Client: How does a nanobody grip a surface where tyrosine rings and hydrophobic side chains sit among charged groups and exposed backbone? The target is a bacterial transcriptional regulator, possibly a single domain of it.

Target sequence: MGFVSKEKFAVEVGKRIKKYREEAGMSQEELAHKCEMYRTYIGHLENGRYSPSAYILMKIAKSLKTPIQNLYP

Starting nanobody: QVQLQESGGGLVQAGGSLRLSCAAAGRTSSILAVGWFRQAPGKEREFVGTMEWSDDSTYYADSVKGRFIISRDNAKNTVYLQMNSLKPEDTAVYYCAALVVDYSTNTLYLYWGQGTQVTVSS

Here is the predicted structure of the unmutated complex.
């Protein structure tokens, strides 16, 4: 299995962020505030438009109380 | 890279007004949004408001809505926070933050300024 495209990677990461955020019962605004970022930033990530940096992904994983490996393929 | 410099902080009486500035330098064409957070002593940093770079739409935290206004100077890549009807609860270090895309990696980053102190006395 080869490397996924950047576009497919961003879509999959975004789906996982959304999944775990909803399972935690958080709105996009609540997650953004816990991560010290903008709600629209969470929206961009969940829609797969852009990828998070490694640091931002770590902050999201900690805020959702989920292992970081759950957020990417 | 993007560098942010805040200015305009200071001491003001309750009910007064203050305008903060955030000057952006560097690769400013990659900015998607610029906004403001604040942090009071012993508290977590909290969202204040943001402006989307594409259409200048603005969003504010409920605690400041109607009192704070974000505006932009297109010619100077500067964002302003006009703070009116200030309260002691608004006392904090105010940080501007820029949401920036690196198009070569399609990755979002958040860059922070150094902060400027606002103190509202009763």
């Amino acid at each position: 299995m080869g490397f996924v495209s950047k576009e497919k990677f961003a879509v999959e990461v975004g789906k996982r962020i959304k999944k775990y955020r909803e399972e935690a019962g958080m709105s996009q605004e609540e997650l953004a505030h816990k991560c010290e970022m903008y709600r629209t930033y969470i929206g961009h990530l969940e829609n797969g438009r852009y990828s998070p940096s490694a640091y931002i992904l770590m902050k999201i994983a900690k805020s959702l109380k989920t292992p970081i490996q759950n957020l990417y393929p | 890279q993007v560098q942010l410099q805040e200015s305009g902080g200071g001491l003001v009486q309750a009910g007064g007004s203050l305008r903060l500035s955030c000057a952006a330098a560097g690769r400013t064409s990659s900015i998607l949004a610029v906004g403001w957070f604040r942090q009071a002593p012993g508290k977590e940093r909290e969202f204040v408001g943001t402006m989307e770079w594409s259409d200048d739409s603005t969003y504010y935290a409920d605690s400041v809505k109607g009192r704070f206004i974000i505006s932009r100077d297109n010619a100077k890549n500067t964002v302003y926070l006009q703070m009116n009807s200030l309260k002691p609860e608004d006392t904090a270090v105010y940080y501007c933050a820029a949401l920036v895309v690196d198009y070569s990696t399609n990755t979002l980053y958040l860059y922070w300024g150094q902060g400027t102190q606002v103190t509202v006395s009763s």

Consultant: It has to cover the nonpolar parts while leaving polar groups a partner or access to water. All structures and outcomes here are computed predictions, with no experimental test behind them. Numbering runs sequentially along each chain, and each step is compared with the reference, the best design so far.

Client: What do L108R and Y109K do in the binder's CDR3?

Consultant: The design ranks far lower. L108 lies against target Y41 and Y50, and Y109 against target S53, whereas the variant has no reliable placement. Positive charge may suit that aromatic patch poorly.

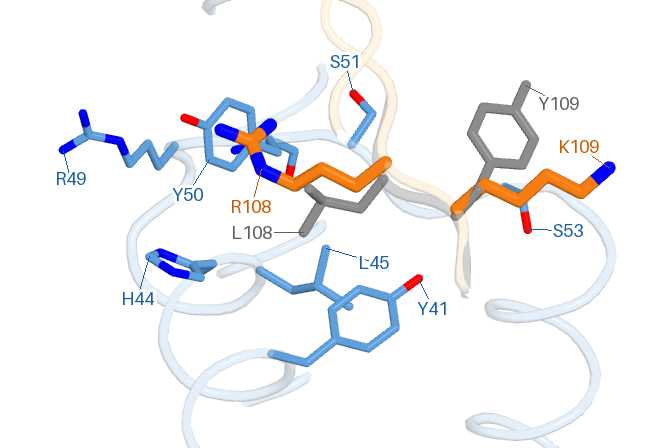
L108R and Y109K overlaid on the reference pose, with old side chains gray, new ones orange and target residues, including Y41, Y50 and S53, blue. Dashes in these pictures mark polar contacts in a single prediction; the description keeps to bonds found in a majority of the models.

Client: And the uncharged L108A and Y109Q?

Consultant: Also far lower, with no dependable pose. Added charge is therefore not the only way to lose here; alanine probably covers the target's rings too little.

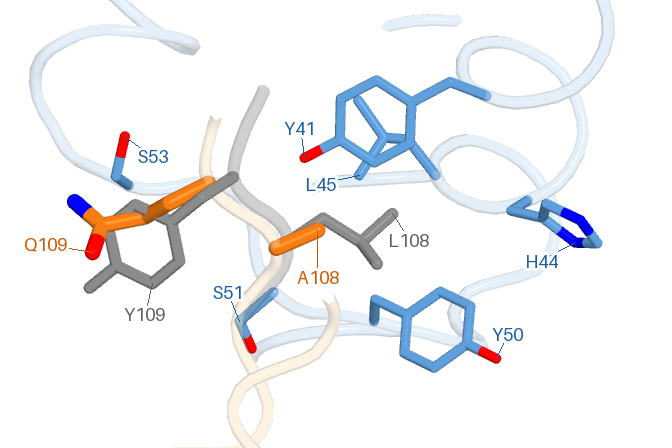
L108A and Y109Q near target Y41, Y50 and S53.

Client: How about L99G, T105N and Y109I, all in CDR3?

Consultant: They are predicted to be very damaging. Glycine removes the side chain resting on target Y38 and Y41, while T105 only grazes target K6. That makes L99G a suspect, but the new contacts are uncertain.

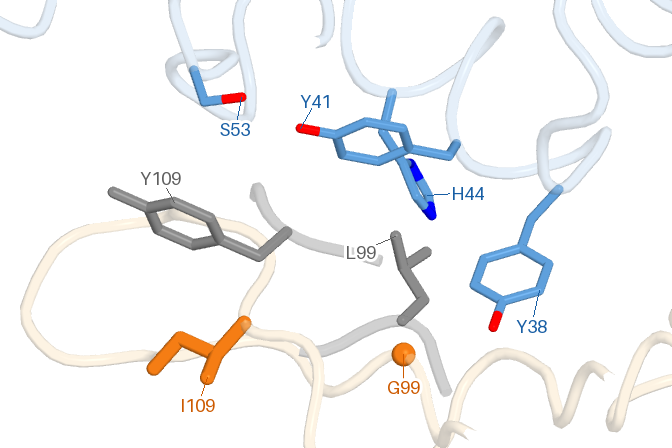
L99G and Y109I near target Y38, Y41 and S53.

Client: What about L99W, T107H and L108M?

Consultant: This ranks far lower and cannot be placed with confidence. Both leucines meet target Y41, and T107 meets target S53. Larger or longer replacements may not fit.

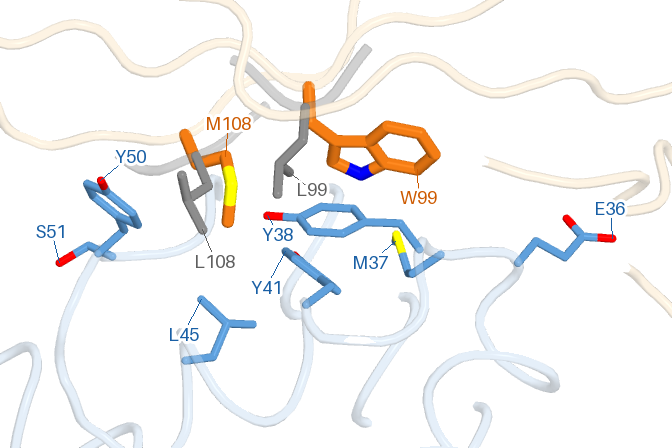
L108M and L99W near target Y38, Y41 and Y50.

Client: What comes of V101L, S104D and N106G?

Consultant: A much lower rank and an unresolved pose. In the reference, V101 touches target Y50, the S104 backbone hydrogen-bonds to target K6, and N106 bonds to the backbone of target R49 and S51. Glycine could loosen this stretch of CDR3.

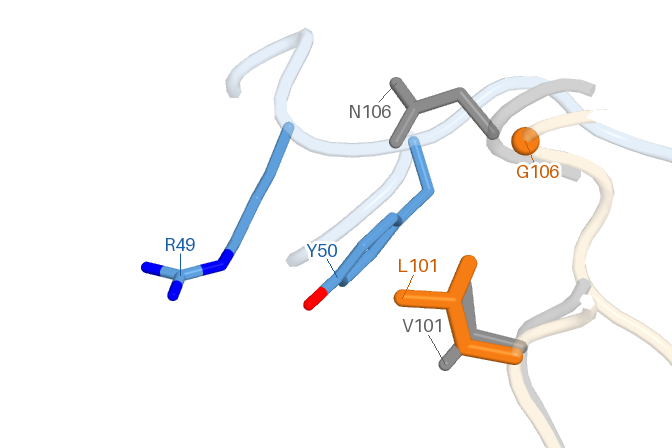
N106G and V101L overlaid on the reference pose, near target R49 and Y50.

Client: And L32R and G35N in CDR1, with S104H?

Consultant: The set is predicted to be severely damaging. L32 normally contacts target Y50, and the G35 backbone bonds to target Y38, an approach that asparagine might crowd. No trustworthy pose is available to check this.

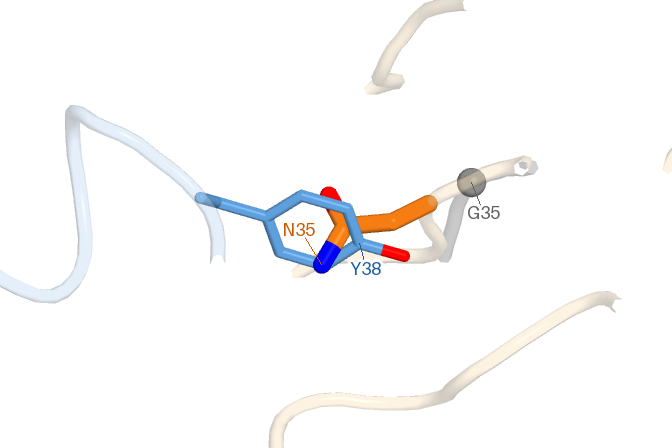
G35N near target Y38.

Client: What if only S104D and N106G change?

Consultant: The design still ranks far lower, so the earlier loss does not require V101L. With placement again uncertain, disturbed bonding to target K6, R49 and S51 is plausible, but neither change can be singled out.

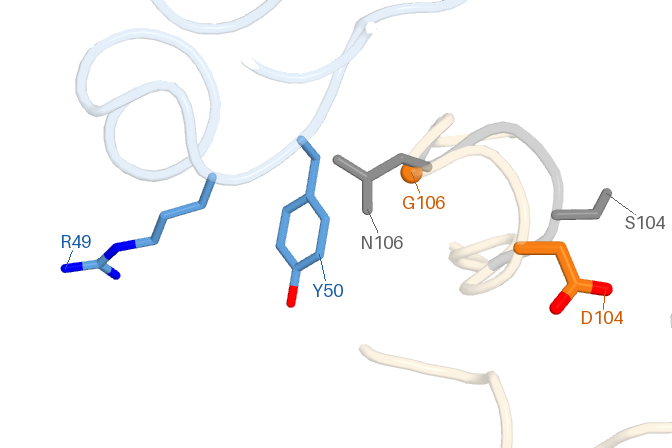
N106G and S104D with target R49 and Y50.

Client: How do V101A, T107G and L110I fare?

Consultant: They rank far lower, without a settled pose. The original residues touch target Y50, S53 and M37 respectively, so trimming two and reshaping the third may weaken CDR3's support.

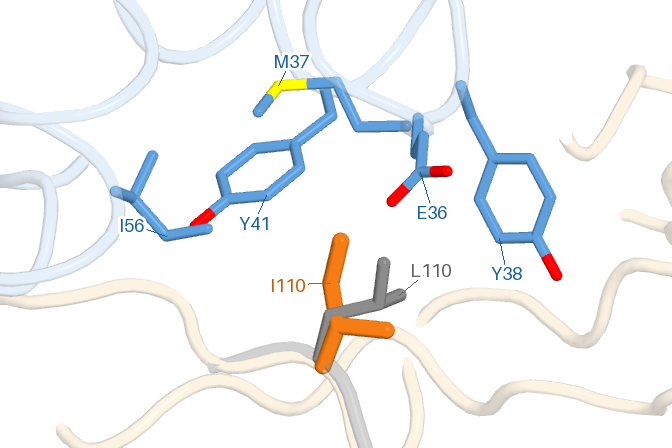
L110I overlaid on the reference pose, near target M37 and I56.

Client: And G35A with L110P?

Consultant: Lower, though less sharply. The contacts with target Y38 and M37 can no longer be traced reliably. Proline restricts the backbone and removes its amide hydrogen, which could distort CDR3.

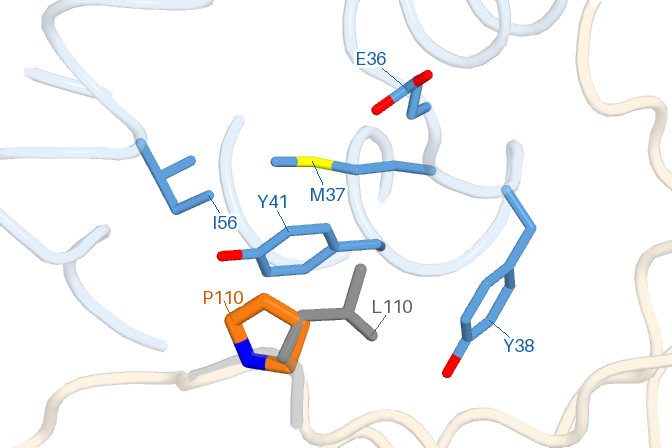
L110P near target M37, Y38 and I56.

Client: What about A33Y in CDR1, with L108I and L110E?

Consultant: This ranks higher and becomes the reference. Where A33 simply touches target Y38, Y33 bonds to its backbone and rests against both it and target Y41. I108 trades target Y41 for L45 and I56, keeps Y50, and extends its backbone pairing from target S51 to S53 as well. E110 leaves target M37 for Y55 and I56 and forms a salt bridge with target K59.

Elsewhere, binder Y59 reaches target Y38, binder G35 and F37 lose it, and binder E52 loses its bond to target T40. Aromatic cover, backbone pairing and complementary charge could all help, but their shares cannot be separated.

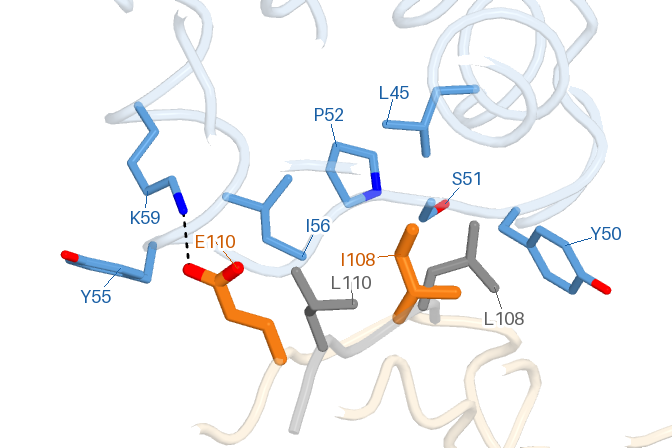
L108I and L110E near target L45, Y50, Y55, I56 and K59.

Client: From there, what do E52M in CDR2, L99W and E110Q do?

Consultant: They are predicted to be highly damaging, leaving the pose undetermined. In the reference, E52 hydrogen-bonds to target Y41, and L99 touches target M37 and Y41. Methionine is a poor substitute in that bond, and neutral glutamine cannot form the salt bridge to target K59.

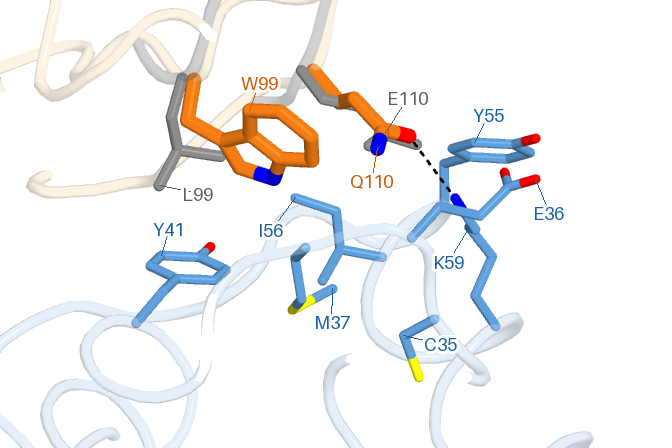
E110Q and L99W near target M37, Y41 and K59.

Client: And N106Q, Y109L and E110I?

Consultant: Far lower, with no clear placement. Isoleucine removes the charge facing target K59, while the other changes may upset contacts with target R49, S51 and S53.

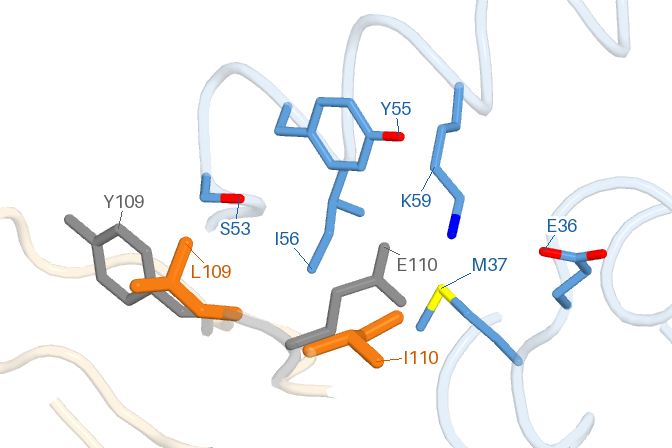
E110I and Y109L overlaid on the reference pose, near target S53, Y55 and K59.

Client: What of Y59D, I108L and E110I?

Consultant: That combination ranks far lower, although leucine is the starting residue at 108. It removes the ring against target Y38 and the acid beside target K59. Either could matter, but the new geometry is unreliable.

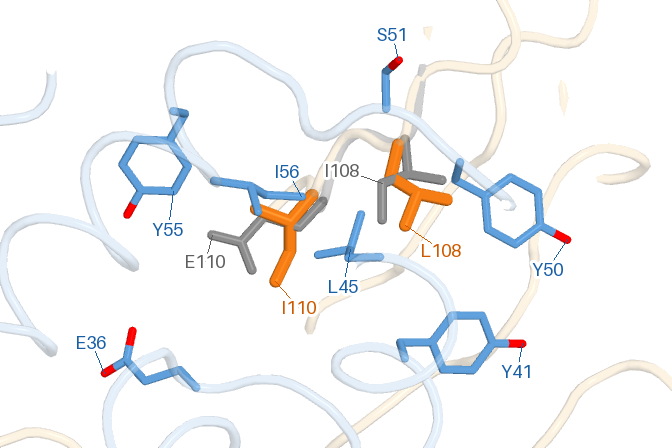
I108L and E110I near target L45, Y50, Y55 and I56.

Client: How about E52L with N106Q?

Consultant: Heavy damage is predicted, and no convincing pose emerges. Leucine's side chain cannot hydrogen-bond to target Y41, and glutamine's extra carbon may misalign the bond to the backbone of target R49.

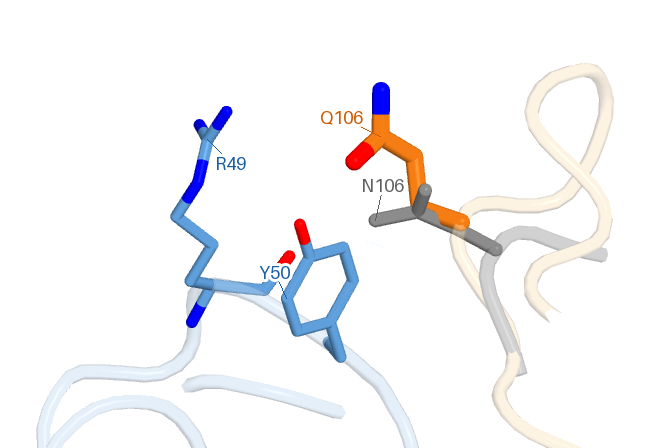
N106Q near target R49 and Y50.

Client: And Y103E with S104T, in CDR3?

Consultant: The pair ranks far higher and is carried into the reference. Position 103 has no persistent target contact before or after, T104 keeps the backbone bond to target K6, and binder N106 gains contact with target Y50. That hardly explains so large a gain. Branched threonine might steady the loop, or glutamate might complement the target's positive charge.

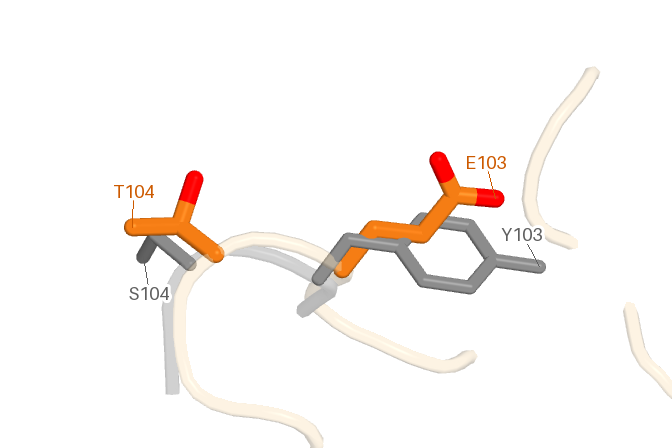
S104T and Y103E, with no target residue close enough to draw.

Client: What happens with L32R, Y33T and L99Y?

Consultant: The design ranks lower. L32 lies on target Y41 and Y50; R32 hydrogen-bonds to Y50 but approaches the like-charged target R49. T33 touches both target Y38 and Y41, bonding to Y41 instead of the Y38 backbone. Y99 adds contact with target Y38. Binder I108 gains target Y41 as binder E52 loses it, and T107 loses target S51. Repulsion and lost contacts may outweigh the additions.

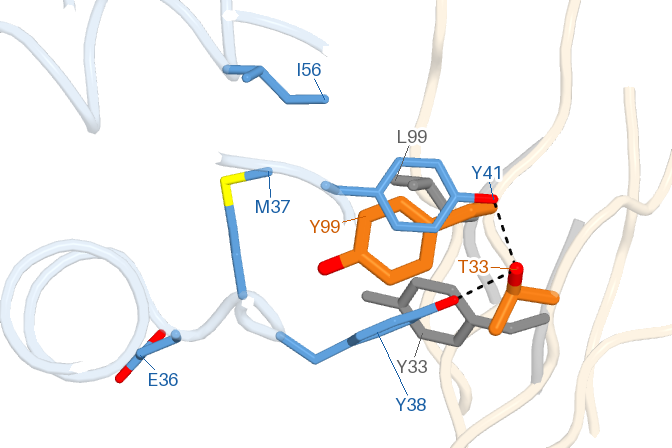
L99Y and Y33T near target M37, Y38 and Y41.

Client: And L32F with T50D in CDR2?

Consultant: Much lower, with no credible pose. Phenylalanine may crowd target Y41 and Y50, and aspartate puts a charge where binder T50 meets target Y38.

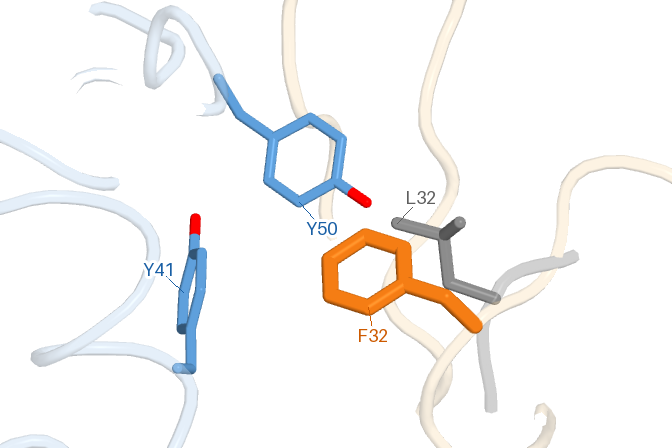
L32F near target Y41 and Y50.

Client: What about L99W, N106S and E110Y?

Consultant: These are predicted to be very damaging. They add bulk by target M37 and Y41, shorten the side chain reaching target R49, and remove the charge partner of target K59. The pose is too uncertain to apportion blame.

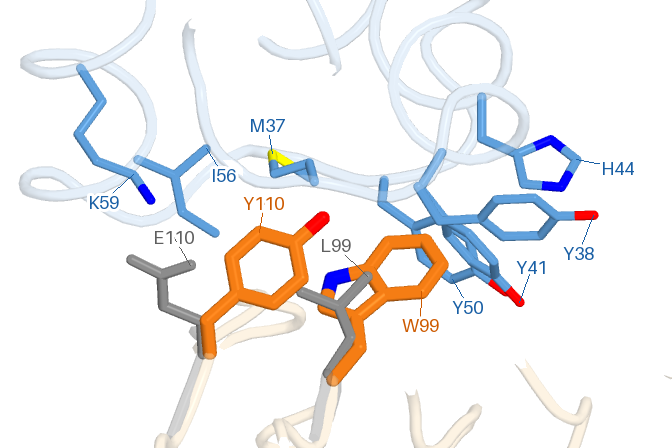
L99W and E110Y overlaid on the reference pose, near target M37, Y41 and K59.

Client: Which design is best overall?

Consultant: The one carrying A33Y, Y103E, S104T, L108I and L110E. It ranks far higher than the start, and its predicted interface is moderately confident.

Its sequence: QVQLQESGGGLVQAGGSLRLSCAAAGRTSSILYVGWFRQAPGKEREFVGTMEWSDDSTYYADSVKGRFIISRDNAKNTVYLQMNSLKPEDTAVYYCAALVVDETTNTIYEYWGQGTQVTVSS

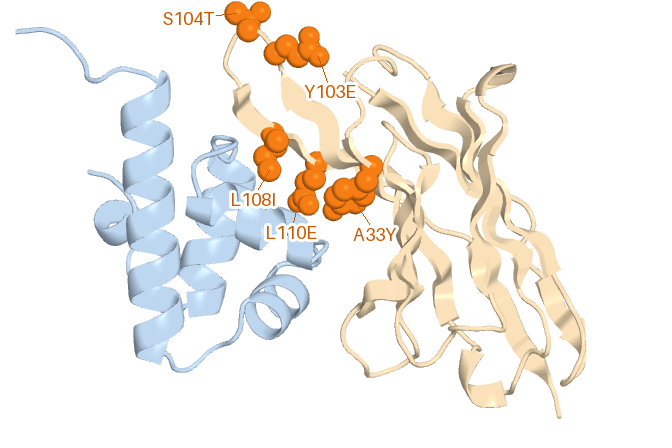
The whole final complex, with the target pale blue, the binder pale orange and side chains that differ from the start as orange spheres.

Client: So what does this target want from a binder?

Consultant: The predictions favor covering target Y38, Y41 and Y50 with aromatic side chains at binder 33, 47 and 59 and moderate aliphatic ones at 32, 99 and 101. They favor a CDR3 that pairs with the backbone of target S51 and S53 through N106 and I108, with the isoleucine reaching target L45 and I56. Around this core, binder E52 hydrogen-bonds to target Y41, while binder E110 and framework R45 form salt bridges with target K59 and E36. Binder E103 and T104 are predicted to be advantageous together, for unclear reasons.

They disfavor designs with glycine or large rings at binder 99, replacements for N106, no acid at 52 or 110, or positive charge near target R49. Every step combines changes, so these preferences for individual positions remain inferences.